The starting design is a 126-residue nanobody (VHH) set against a thioredoxin domain-containing protein from Microbulbifer.

Target sequence: MKITLVKKILADGSPCAKCRDVQQKLEENDQLRFIDQTLIADMRDEQSPGLQLARKYNVERAPFFVVEEEGREPQIYTVYFKLVKDVLQKKAEESKLAS

Starting design: QVQLVESGGGLVQAGGSLRLSCAASGRTSSIAAMGWFRQAQGKEREFVATINLRNGNTYYTNSVKGRFTISRDDATNTVYLQMNSLKPEDTAIYYCAARLLIYADYTPSTLYADYWGQGTQVTVSS

All structures and changes in binding here are computed predictions, unconfirmed by measurement. Numbering is sequential along each chain and follows no antibody scheme.

The nanobody sits mainly on its CDR3 loop. The backbones of Ile102 and Ala104 hydrogen-bond to that of target Thr38, in a strand, while Tyr103 bonds to target Lys7 and lies against Thr38 and Ile40. Binder Leu100 and Leu101 cover the helical surface around target Leu32, and Asp114 bonds to target Gln23. From CDR1, Arg27 forms a salt bridge with target Glu27; from CDR2, Arg54 bonds to the target backbone at Leu32 and Ile35.

## Candidate 1: A113V

Flagging A113V: predicted to bind far more tightly than the starting design. Neither alanine nor valine at this CDR3 position holds a steady target contact, so the larger side chain may act by bracing the loop. Elsewhere, binder Arg27 picks up target Glu28 and Leu101 reaches target Leu5, while Arg54 loses its bond to target Leu32. This becomes the working design.

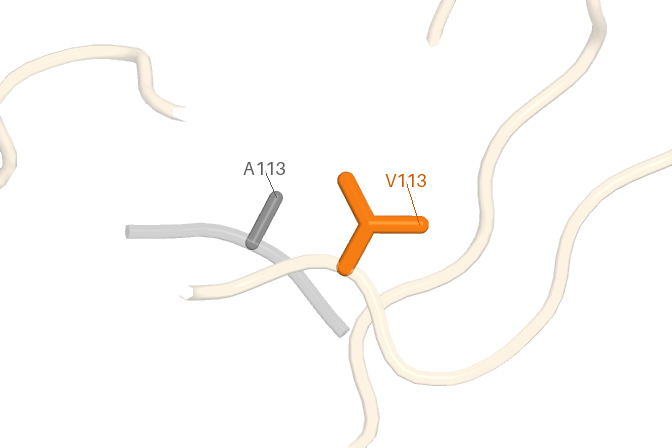
A113V, with no target residue close enough to draw; close-ups show the old side chain in gray, the new in orange and target residues in blue. Throughout, dashed lines are the polar contacts of just the one model drawn; the discussion ignores those that don't recur across predictions.

## Candidate 2: I102F

In the model, the I102F variant looks like a far worse binder than the working design. Ile102 bonds to target Thr38 through its backbone, yet phenylalanine leaves the nanobody without a reliable placement. The bulky ring may disturb the loop shape that this pairing needs.

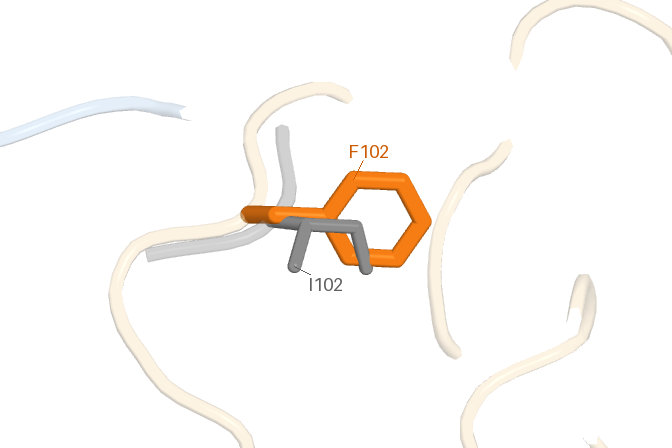
I102F laid onto the earlier design's pose, with no target residue near enough to draw.

## Candidate 3: R54Y

If R54Y is tested, it is expected to come out far behind the working design. Arg54 donates a hydrogen bond to the backbone of target Ile35; with tyrosine, no convincing complex emerges. A rigid ring probably cannot reproduce arginine's flexible, charged approach to that carbonyl.

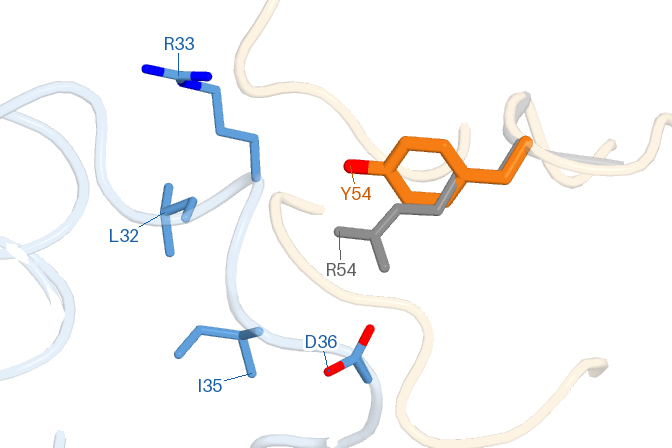
R54Y laid onto the earlier pose, beside target Leu32, Arg33, Ile35 and Asp36.

## Candidate 4: R99T

The R99T variant is predicted to bind more strongly than the working design. Neither residue contacts the target steadily, which suggests an indirect effect through the base of CDR3. Binder Arg54 regains its bond to target Leu32, while Arg27 leaves target Glu28 and Tyr115 eases off target Glu27. The swap joins A113V in the working design.

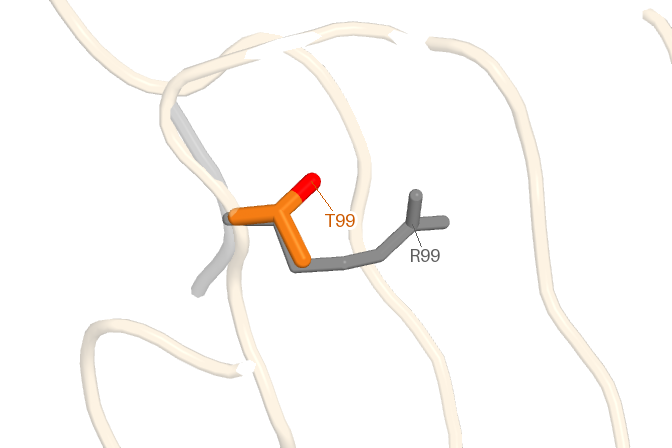
R99T, with no target residue within drawing range.

## Candidate 5: Y103S

Flagging Y103S: predicted to be far looser than the working design. Tyrosine bonds to target Lys7 and rests on Thr38 and Ile40, whereas serine only grazes Thr38, its hydroxyl apparently held too far from Lys7. Binder Leu101 also loses target Gln23, and new packing by Ala104, Leu111 and Tyr112 does not compensate.

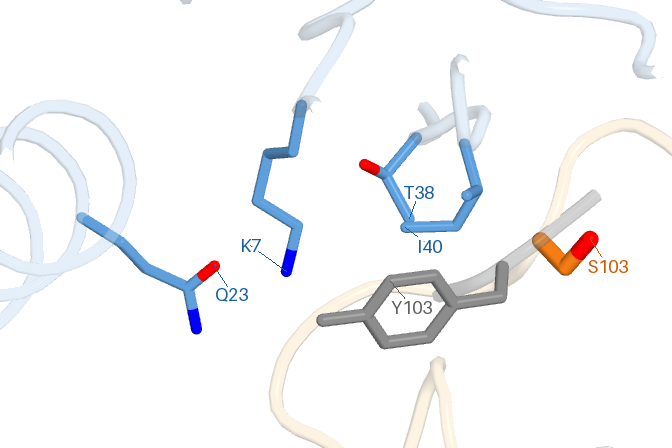
Y103S with target Lys7, Gln23, Thr38 and Ile40.

## Candidate 6: L101P

The modelled L101P variant looks like a much worse binder than the working design. Leu101 nestles among target Leu5, Gln23, Leu32, Ile35 and Thr38, a largely nonpolar patch. Proline gives no dependable binding arrangement, plausibly because it fills less space and constrains the backbone beside the Thr38 pairing.

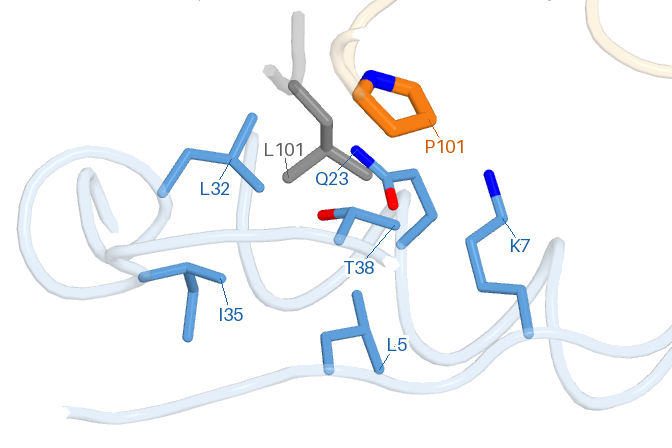
L101P among target Leu5, Lys7, Gln23, Leu32, Ile35 and Thr38.

## Candidate 7: L101G

If L101G is tested, the prediction puts it far behind the working design. Glycine removes the side chain that covers the patch around target Leu32 and Ile35, and the docking becomes uncertain. Lost hydrophobic burial is a likely cause, perhaps with added loop flexibility.

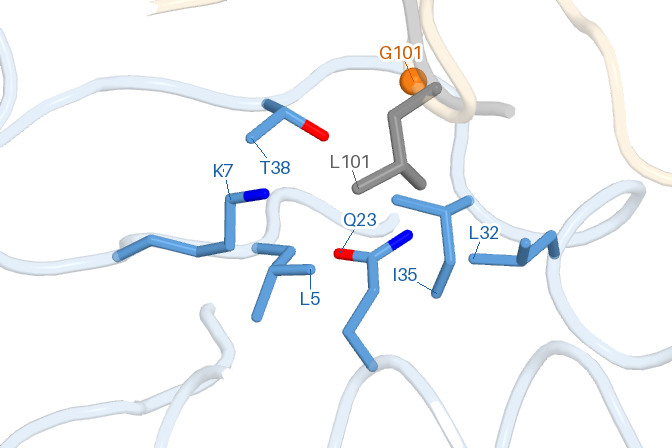
L101G with target Leu5, Lys7, Gln23, Leu32, Ile35 and Thr38.

## Candidate 8: L101I

The L101I variant is expected to bind far less strongly than the working design. Isoleucine matches leucine in size and greasiness but branches closer to the backbone, and it too yields no credible complex. Taken with proline and glycine, this suggests the patch needs leucine's particular shape.

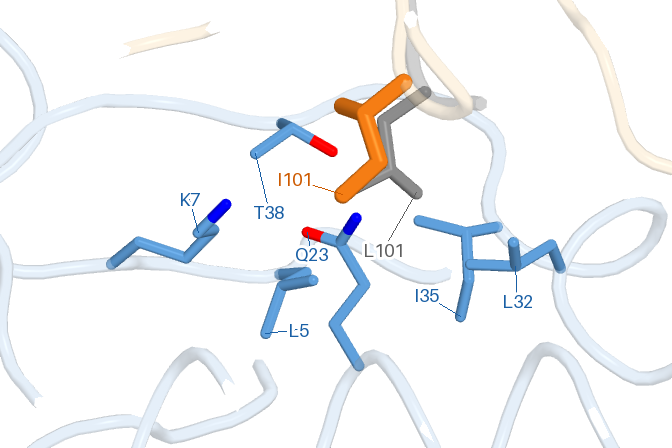
L101I beside target Leu5, Lys7, Gln23, Leu32, Ile35 and Thr38.

## Candidate 9: Y103I

Flagging Y103I: computed to be looser than the working design. Isoleucine keeps the packing against target Thr38 and Ile40 but cannot hydrogen-bond to Lys7, and a new bond from binder Tyr106 to target Asp42 does not make up the difference. The loss is milder than with serine, suggesting that the packing has value of its own.

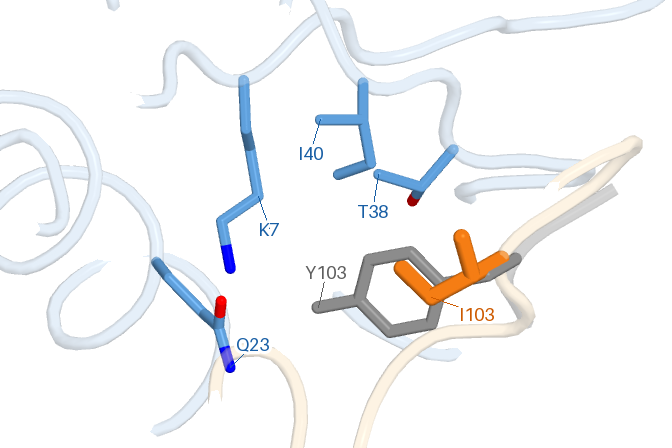
Y103I with target Lys7, Gln23, Thr38 and Ile40.

## Candidate 10: D105F

As modelled, D105F looks like a far worse binder than the working design. Asp105 in CDR3 lies against target Pro49; with phenylalanine, the nanobody cannot be placed with confidence. That contact alone does not explain the loss, though a small, charged residue may suit the loop's conformation.

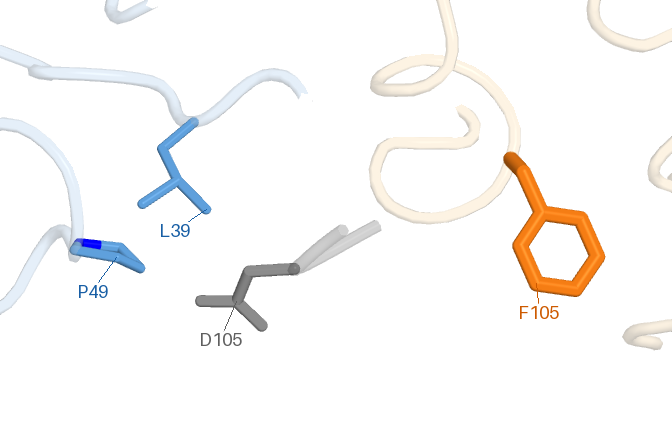
D105F laid onto the earlier pose, near target Leu39 and Pro49.

## Candidate 11: Y103G

If Y103G is tested, it is predicted to trail the working design by a wide margin. Glycine offers neither tyrosine's bond to target Lys7 nor its cover over Thr38 and Ile40, and no trustworthy complex results. As with serine and isoleucine, the inference is that both ring and hydroxyl contribute.

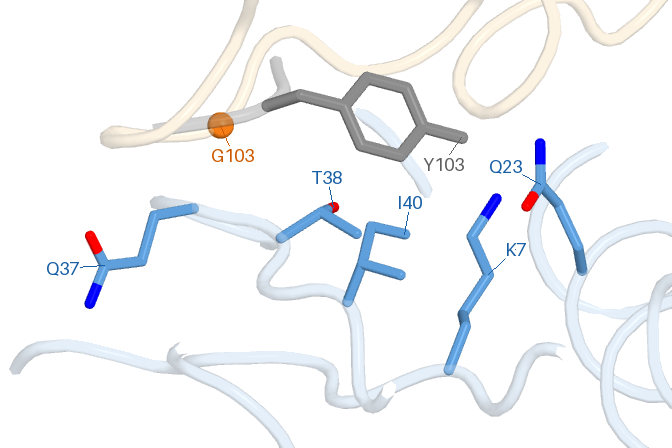
Y103G with target Lys7, Gln23, Gln37, Thr38 and Ile40.

## Candidate 12: Y112D

The Y112D variant is predicted to bind less strongly than the working design. Tyr112 in CDR3 leans on target Ile40, which aspartate hardly reaches. A short, charged side chain is probably a poor partner for this nonpolar surface.

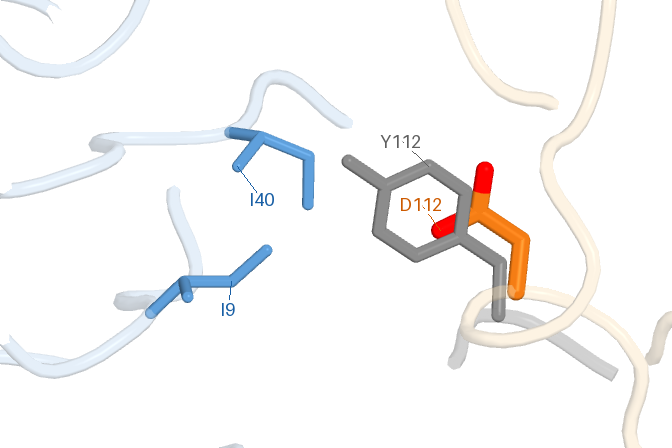
Y112D beside target Ile9 and Ile40.

## Candidate 13: I102V

Flagging I102V: expected to be looser than the working design. The backbone bond to target Thr38 survives and binder Tyr115 gains contact with target Glu27, so the contacts do not explain the drop. With both a larger and a smaller replacement faring worse, isoleucine may fit best within the loop itself.

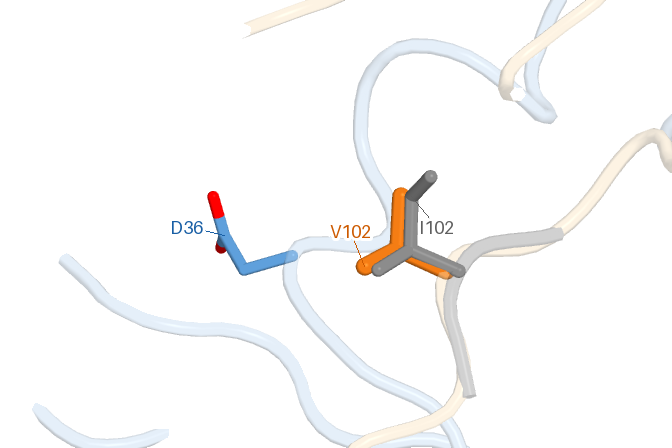
I102V near target Asp36.

## Candidate 14: S109P

In the model, the S109P variant looks like a better binder than the working design. Ser109 in CDR3 has no steady target contact at this stage, whereas proline settles against target Ile9 and Ile40. Its nonpolar ring suits these strand residues and may also stiffen the loop. Binder Leu111 gains target Pro15, and Tyr112 gains target Lys7 and a bond to the Lys8 backbone, although Leu101 loses target Leu5 and Thr38. The swap is carried forward.

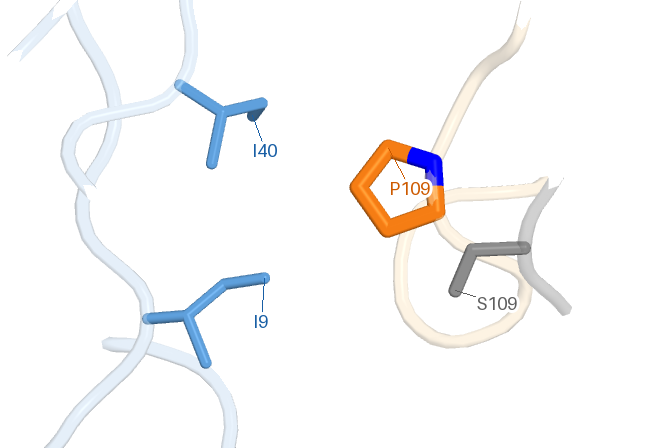
S109P with target Ile9 and Ile40.

## Candidate 15: R54M

If R54M is tested, it is expected to fall far behind the working design. Arg54 bonds to the backbone of target Leu32 and Ile35; with methionine, the binding position is unresolved. Methionine is long and flexible but lacks a side-chain donor, so this result and R54Y together point to arginine's charged tip.

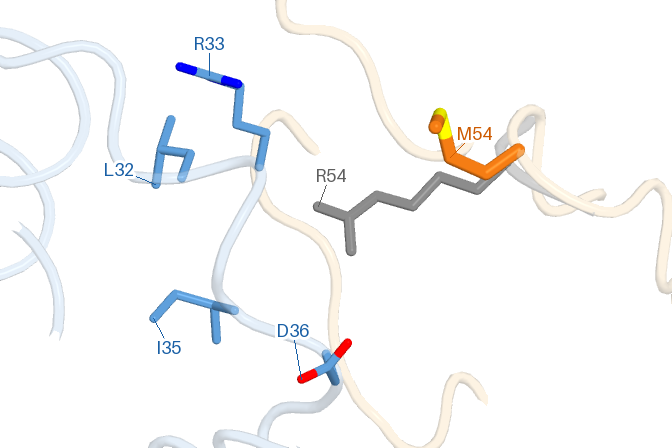
R54M laid onto the earlier pose, beside target Leu32, Arg33, Ile35 and Asp36.

## Candidate 16: L111A

The L111A variant is predicted to bind about as strongly as the working design. Leu111 in CDR3 touches target Ile9 and Pro15, and alanine retains only Pro15. The extra reach seems to add little, perhaps because binder Pro109 also covers Ile9. Leucine stays.

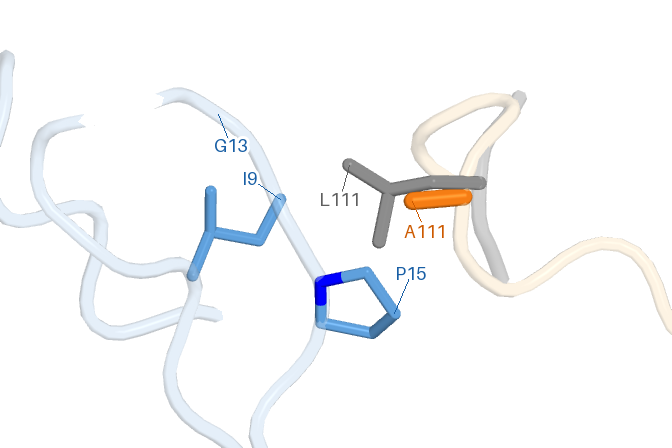
L111A with target Ile9, Gly13 and Pro15.

## Candidate 17: I31T

Flagging I31T: predicted to be about level with the working design. Neither side chain at this CDR1 position engages the target steadily, which may be why a more polar residue is tolerated. Binder Ala104 picks up target Gln37 without evident benefit, and the swap is not kept.

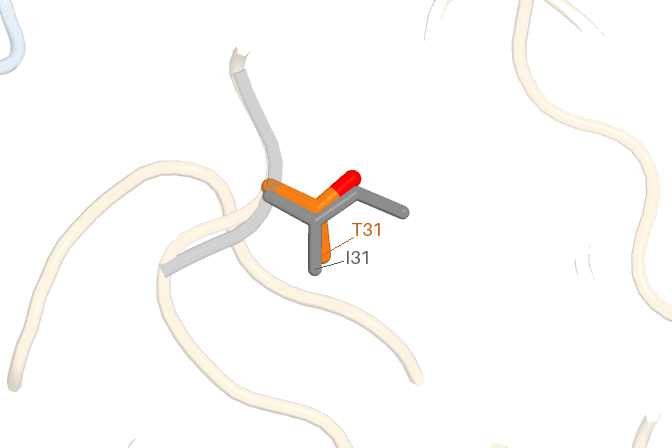
I31T, with no target residue close enough to show.

## Candidate 18: Y115L

The modelled Y115L variant looks like a far worse binder than the working design. Tyr115, at the end of CDR3, only brushes target Glu27, yet leucine leaves no well-defined complex. So light a contact does not account for the result; the ring may instead support the nanobody's own loop.

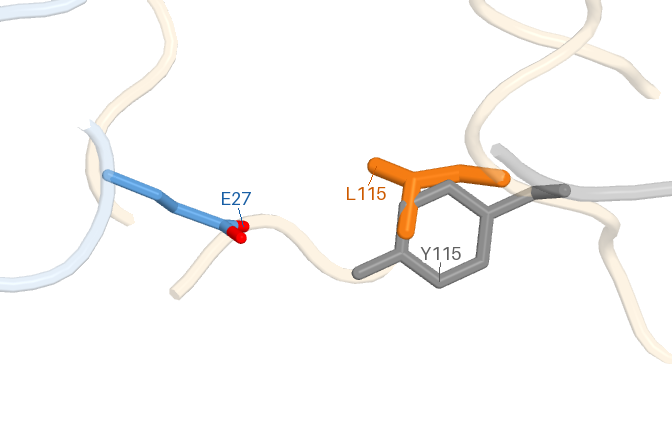
Y115L near target Glu27.

## The final design and what the target wants

The best design is R99T+S109P+A113V, predicted to bind far better than the start and modelled with a confident interface.

Final sequence: QVQLVESGGGLVQAGGSLRLSCAASGRTSSIAAMGWFRQAQGKEREFVATINLRNGNTYYTNSVKGRFTISRDDATNTVYLQMNSLKPEDTAIYYCAATLLIYADYTPPTLYVDYWGQGTQVTVSS

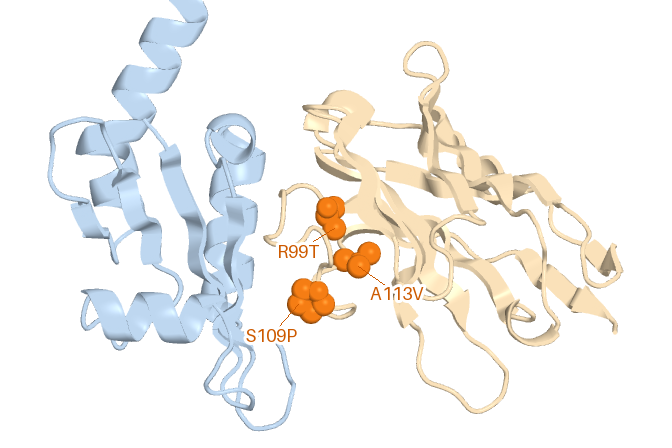
The whole final complex, with the target in pale blue, the binder in pale orange and the side chains of R99T+S109P+A113V as orange spheres.

The predictions favor a CDR3 that pairs with target Thr38 through the backbones of Ile102 and Ala104, with closely fitted side chains alongside. Binder position 101 wants leucine against target Leu32 and Ile35, and position 103 wants tyrosine, which both covers Thr38 and Ile40 and bonds to Lys7. In CDR2, position 54 wants arginine for the target's backbone carbonyls. Proline at 109 and tyrosine at 112 suit the surface around target Ile40, and in the final complex Tyr112 also bonds to the backbone of target Lys8 and Cys16. Binder Arg27 and Asp114 keep their polar links to target Glu27 and Gln23, though no swap probes them.

The predictions also favor Thr99, Val113 and Tyr115, which have little or no target contact and may shape the loop. Positions 31 and 111 tolerate the smaller residues tried. The changes to avoid, on these predictions, are shrinking or rebranching Leu101, removing the rings at 103, 112 or 115, replacing Arg54, trimming Ile102, and putting phenylalanine at 102 or 105.